# Design review: a minibinder against a PorT family protein

The target was a PorT family protein from a Bacteroidota bacterium, possibly a single domain of it. The site combined β-strands and neighbouring loops, with aromatic and aliphatic side chains alongside charged ones.

Target sequence: MKNTFIILAFVSASIVSHAQTNNDIIPPQPIEQSKFSIGVKGAFGHSFLMPYSEPAFMPSWDAGISTIFSPYEHLGFGIDATYSGEGVKFVTPEYTSVTHLNYVRVPVKVIYFFRHYDKDFRPKVAIGPTIGFLTNKGENAGYNKFDFGANASLGFNYRLLRAVWLNADASYYQGFTDVYKSNNEKDLNGNVRLNLGLSFGF

The starting design was a 75-residue minibinder with three helices: DRLRELVQRLRQPGLSPQERQELEQEIEHEIRQRLRPRSKQKLEQQAKQQEAAGLPSPAAAFSYFHNLFALSLLQ

Structure prediction before any mutation:
Amino acid sequence: MKNTFIILAFVSASIVSHAQTNNDIIPPQPIEQSKFSIGVKGAFGHSFLMPYSEPAFMPSWDAGISTIFSPYEHLGFGIDATYSGEGVKFVTPEYTSVTHLNYVRVPVKVIYFFRHYDKDFRPKVAIGPTIGFLTNKGENAGYNKFDFGANASLGFNYRLLRAVWLNADASYYQGFTDVYKSNNEKDLNGNVRLNLGLSFGF
Amino acid sequence: DRLRELVQRLRQPGLSPQERQELEQEIEHEIRQRLRPRSKQKLEQQAKQQEAAGLPSPAAAFSYFHNLFALSLLQ
């Protein structure tokens, strides 16, 4: 609780400081690259298991914190921490099976921005590994706690203020590890999502 | 059949929450066992059809290579 207020206060103070600088009547200064940024993100989409074709729509969501380290003009490295609602839905004539798999996920990303950081609109692509830890084992005793896979996304960042960015992307996650504890055949997590976020640079 | 039997047991009154959860997991397992061979076969057939069609667009090419990637992960 208190840590959330401290983070929000810090972000608010940063915004006010930049706004005061921008209120000067001085001519425009070059935009300097923010080497580090932190923000919040949310997403909604569809979750499934591979190899199953034609699954029913299964709502998927996540929310969390995103960080980006940008040591280069077009290349950045991101680490997120999110709480992710996933699962799968099967519809048969006899029964509708709905399984909810909730994870704490840590996506790690290499991010390429197609335009220089002084531009207001920066298309981007990202790829990297993601780990996950199942949080609702009590409902899903037959499922593995650990999940590992890869993420890929494409989208853009749009500058709202000098160091404040709107983040938008479409993302795909492909699991590489079997979600179920015992059988000869792999079932792999997958999801597709639309993501929106707000990030603050330093 | 086994799926119908399990569903009928699930609908009976007096199940504890634990018993209900165990039955739901067993039903899920039965459904997966029925669907998995058909789903894998459909992926293989789709990839063969895409290969025969010669990949007429960038979207068709992406779908084909994604299907090959999915099949390799399932090995």

All structures and outcomes here came from structure prediction rather than measurement, so real binding may differ. Each variant was made from, and compared with, the incumbent, meaning the best design up to that point.

## 1. Q25S

Q25S, in binder helix 2, left predicted affinity about the same. The glutamine had hydrogen-bonded to the backbone of target E139, whereas the shorter serine found no lasting contact. That bond apparently contributed little, and the starting design remained the incumbent.

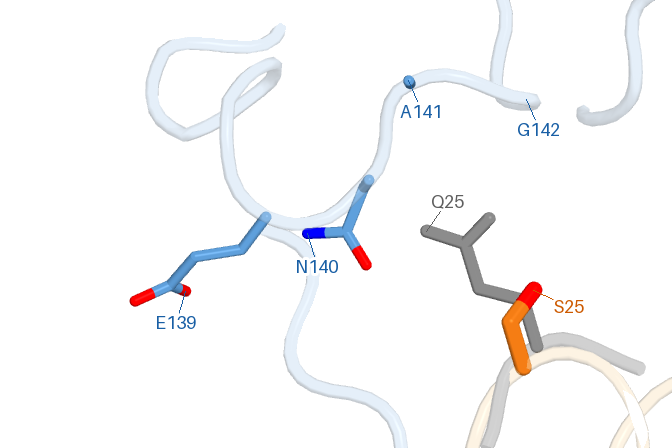
Q25S beside target E139, N140, A141 and G142, with the old side chain gray, the new one orange and target residues blue. The close-ups each come from a single predicted structure, whose polar contacts are dashed; the text counts only contacts that most of the models share.

## 2. A70G

The helix 3 mutation A70G was expected to hurt and was dropped. The alanine methyl had rested against target M50, and with glycine the binder could not be placed reliably. Lost packing or a more flexible helix could have been responsible.

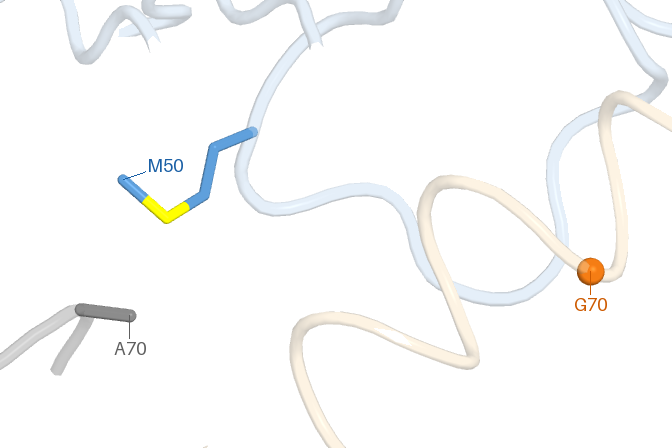
A70G near target M50, with the variant laid onto the earlier design's pose.

## 3. L73W

Predicted affinity fell with L73W, also in helix 3. Leucine had lain against target Q174, F176 and L188, but the tryptophan variant had no dependable binding arrangement. The larger, rigid indole may not have fitted there, and leucine stayed.

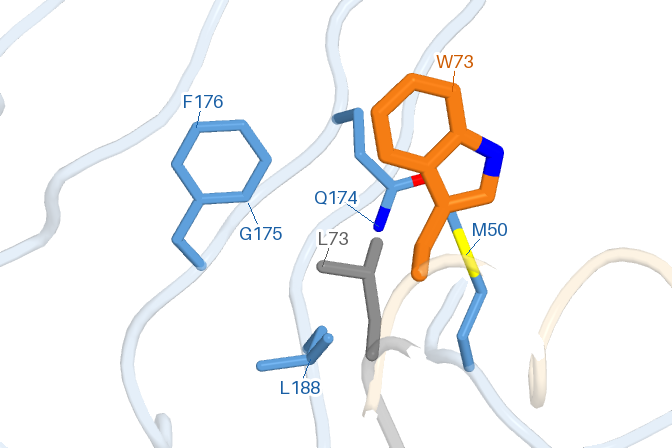
L73W among target M50, Q174, G175, F176 and L188.

## 4. Q25F

The Q25F variant was expected to be a stronger binder. Phenylalanine gave up the hydrogen bond to the target E139 backbone and settled against target G142, Y143 and Y180. Nearby, binder E28 gained packing with target T99 and Y180 and a hydrogen bond to the latter.

Since serine had removed the same backbone bond without effect, the gain probably came from seating a ring against the tyrosines. This variant became the incumbent.

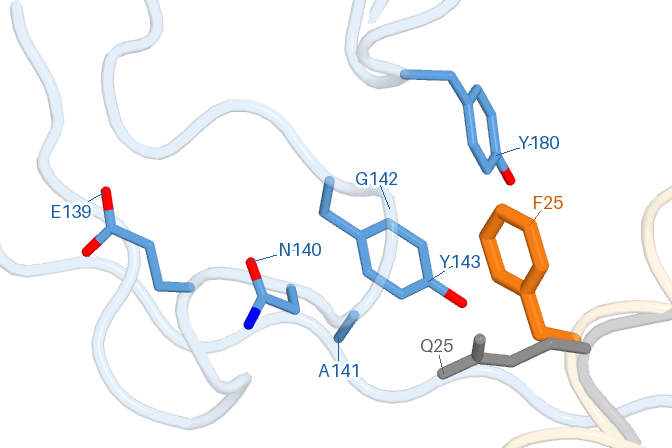
Q25F with the target loop from E139 to Y143 and target Y180.

## 5. R36L+S39A

For R36L+S39A, further along helix 2, the predicted effect was positive. Binder R36 had touched target P51, Y52 and E185, formed salt bridges with E185 and D187, and hydrogen-bonded to the K186 backbone. Leucine kept only the Y52 contact. Binder S39 had met target Y52 and bonded to the S53 backbone, whereas alanine merely grazed that loop.

Elsewhere, binder E28 and K42 gained packing with target F90 and E54, respectively, and binder Q33 bonded to target E185, while binder L73 lost target Q174 and F176. The surrendered polar bonds may scarcely have repaid the cost of shedding water, and alanine favors helices, but neither mutation was tested alone. Both were carried forward.

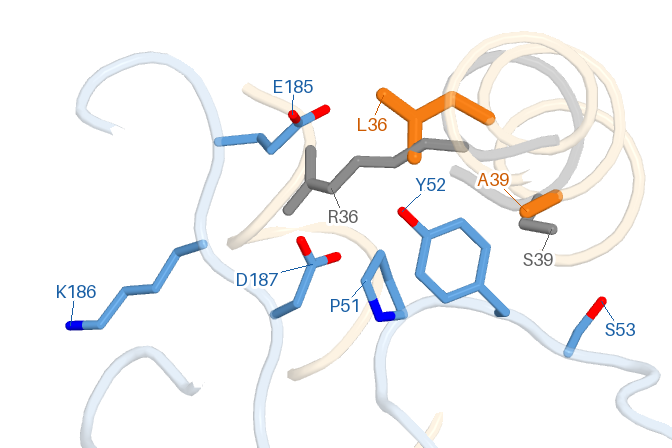
R36L+S39A beside target P51, Y52, S53, E185, K186 and D187.

## 6. R32D

Predicted affinity fell sharply with R32D, which was discarded. This helix 2 arginine had lain against target Y52, F90 and Y180 while forming salt bridges with E185 and D187. With aspartate, the binder's placement became uncertain. A short acid would presumably lose the packing and repel those carboxylates.

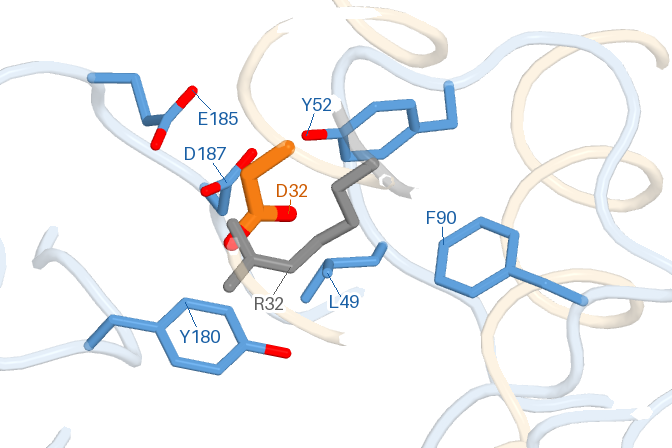
R32D laid onto the earlier design's pose, near target Y52, F90, Y180, E185 and D187.

## 7. I31F+L35F

The helix 2 variant I31F+L35F was expected to be a much weaker binder and was not kept. Binder F31 retained isoleucine's contacts with target F90 and T92, while binder F35 kept target Y52 but traded F90 for T92. Among other shifts, binder L3, E28 and Q33 lost contacts with target E94, F90 and E185, respectively. The added bulk may have disturbed the helix's seating, though the blame could not be assigned to either mutation.

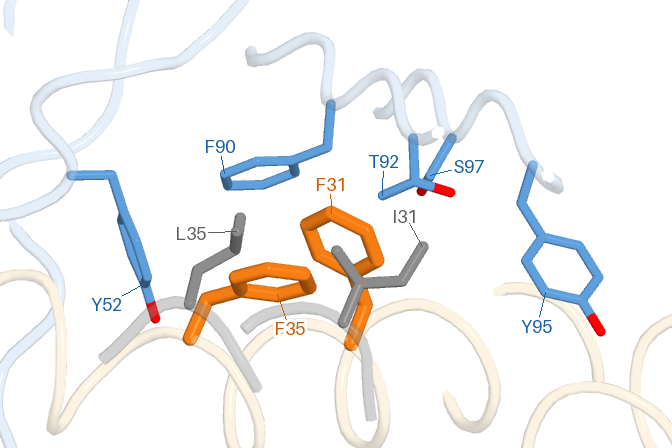
I31F+L35F with target Y52, F90, T92, Y95 and S97.

## 8. F69S

F69S, in helix 3, had a strongly negative predicted effect. In the incumbent, the ring had nestled against target M50, Q174 and L188, and serine held none of these. Binder A70 and L74 also lost target P51. A new salt bridge from binder K40 to target E185 apparently could not offset the lost hydrophobic burial. The incumbent stood.

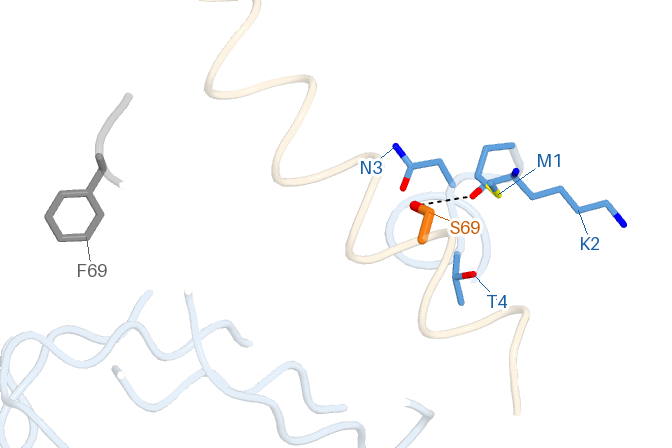
F69S with the old binder laid onto the new pose, showing target M1, K2, N3 and T4.

## 9. R32K

R32K was expected to hurt and was set aside. Lysine preserved the packing with target Y52, F90 and Y180 and the D187 salt bridge, and added a hydrogen bond to Y143, but lost the bridge to E185. Binder Q33 also lost target E185, and binder E28 switched from target Y180 to Y143. Positive charge alone seemed insufficient, perhaps because arginine's broad guanidinium group could span both acids.

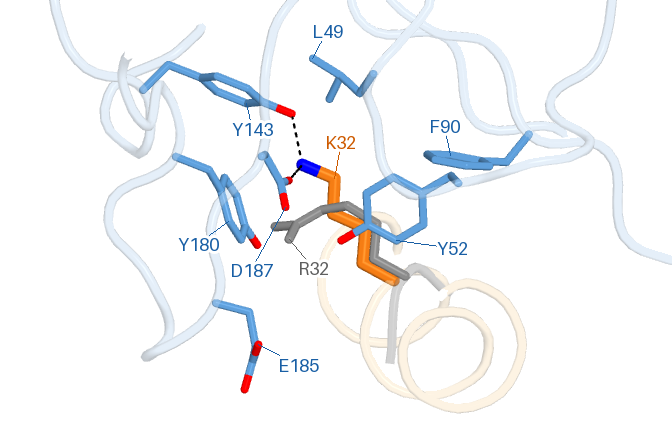
R32K among target Y52, F90, Y143, Y180, E185 and D187.

## 10. E24R

The predicted effect of E24R, in helix 2, was neutral, so the incumbent was retained. Either side chain only brushed target Y95, which probably explained why reversing the charge mattered little. Binder E28 gained a hydrogen bond to target Y143, while binder K42 lost its contact and salt bridge with target E54.

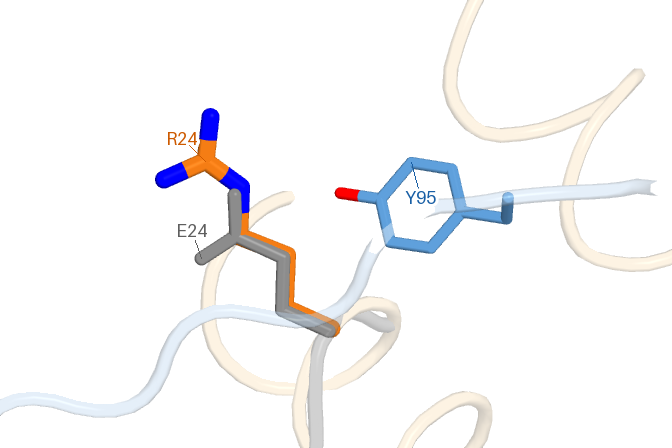
E24R beside target Y95.

## 11. R32W

With R32W, the design was expected to be a far weaker binder, and arginine stayed. No reliable complex emerged. Although tryptophan might seem suited to target Y52, F90 and Y180, it could not replace the salt bridges to E185 and D187, and it may have been too bulky.

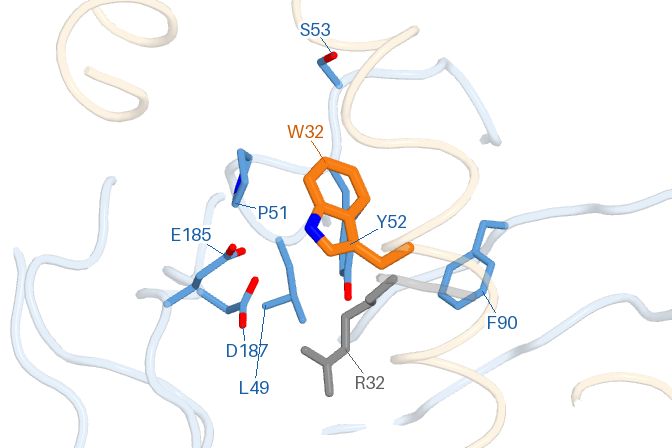
R32W near target P51, Y52, F90, E185 and D187.

## 12. I31N

I31N was expected to hurt badly and was rejected. Like isoleucine, asparagine touched target F90 and T92, and it added hydrogen bonds to T92, S97 and the backbones of F90 and Y95. Meanwhile, binder F25 lost target Y143, and binder E28 moved from target Y180 to Y143. The new bonds probably failed to repay the cost of burying an amide where a hydrophobic side chain had fitted.

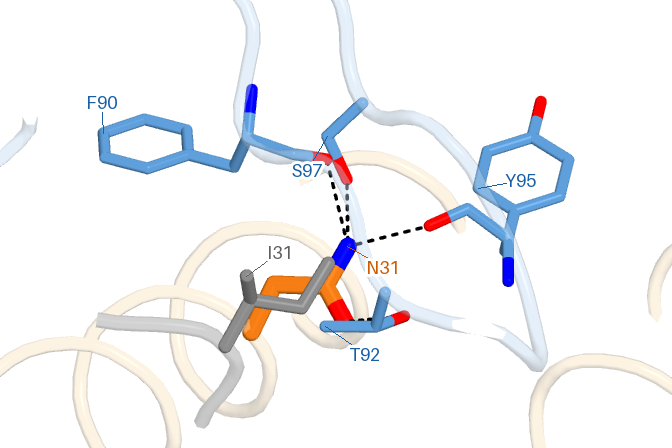
I31N with target F90, T92, Y95 and S97.

## 13. F69Y

Predicted affinity rose with F69Y, and this variant became the incumbent. Tyrosine preserved the contacts with target M50, Q174 and L188 and also reached F176. No hydrogen bond appeared for its hydroxyl, so broader packing was the likelier explanation, consistent with the serine result.

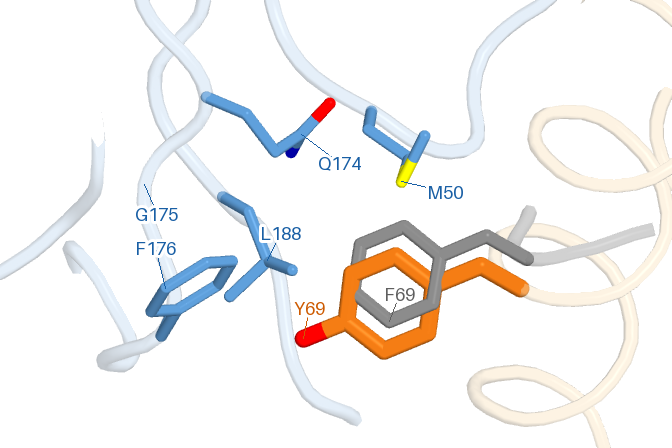
F69Y among target M50, Q174, G175, F176 and L188.

## 14. R32F+F62Y

The predicted effect of R32F+F62Y was strongly negative, and neither mutation was kept. Binder R32 had held its aromatic contacts and salt bridges, plus a hydrogen bond to target Y180, while F62 in binder helix 3 had leaned on target Y172. The variant could not be positioned with confidence. Earlier results made the lost arginine a plausible cause, but the effect of F62Y alone remained unknown.

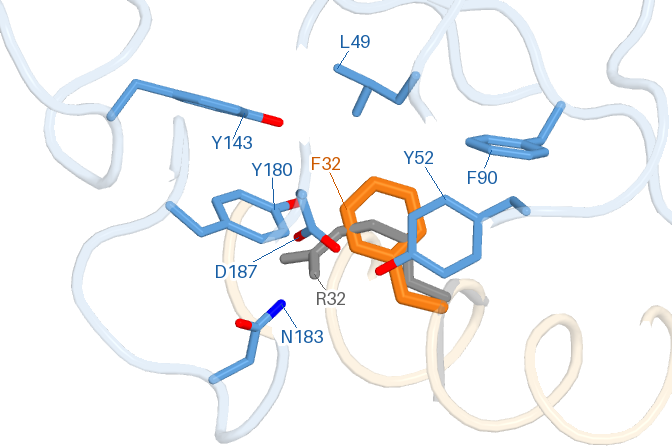
R32F near target Y52, F90, Y143, Y180 and D187.

## 15. Q21R

Q21R, near the start of helix 2, made no appreciable difference to predicted affinity and was not adopted. Glutamine had only skimmed target K137 and A141, and arginine found no stable partner, suggesting a peripheral position.

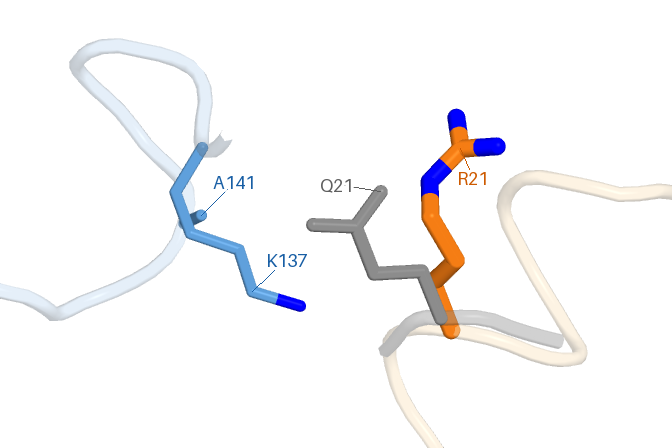
Q21R beside target K137 and A141.

## The resulting design and what the predictions favored

The best design was Q25F+R36L+S39A+F69Y. It had a confidently modelled interface and was expected to be a much stronger binder than the starting design.

Final sequence: DRLRELVQRLRQPGLSPQERQELEFEIEHEIRQRLLPRAKQKLEQQAKQQEAAGLPSPAAAFSYFHNLYALSLLQ

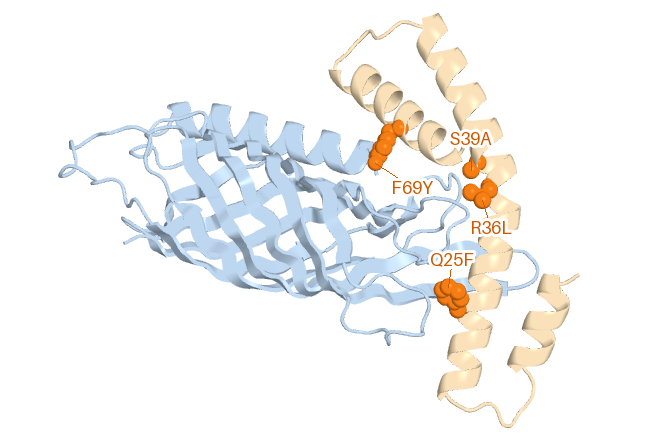
The final complex, with the target pale blue, the binder pale orange and the side chains changed by Q25F+R36L+S39A+F69Y as orange spheres.

On binder helix 2, the predictions favored arginine at 32, where it met both the target's aromatic cluster and its E185 and D187. They also favored phenylalanine at 25 against target Y143 and Y180, aliphatic I31 and L35 around target F90, and L36 with A39 as a pair. Helix 1 contacted target E94 and Y95 through binder L3, V7 and L10, which were not tested.

On helix 3, they favored an aromatic ring at 69, preferably tyrosine, against target M50, Q174, F176 and L188, with alanine kept at 70 and leucine at 73. The changes to avoid were replacing R32, even with lysine, putting small polar residues at 31 or 69, enlarging 31 and 35 together, and placing glycine at 70 or tryptophan at 73. Arginine at peripheral positions 21 and 24 offered no predicted gain. Overall, the predictions favored well-fitted hydrophobic and aromatic packing around a charged anchor over simply adding hydrogen bonds.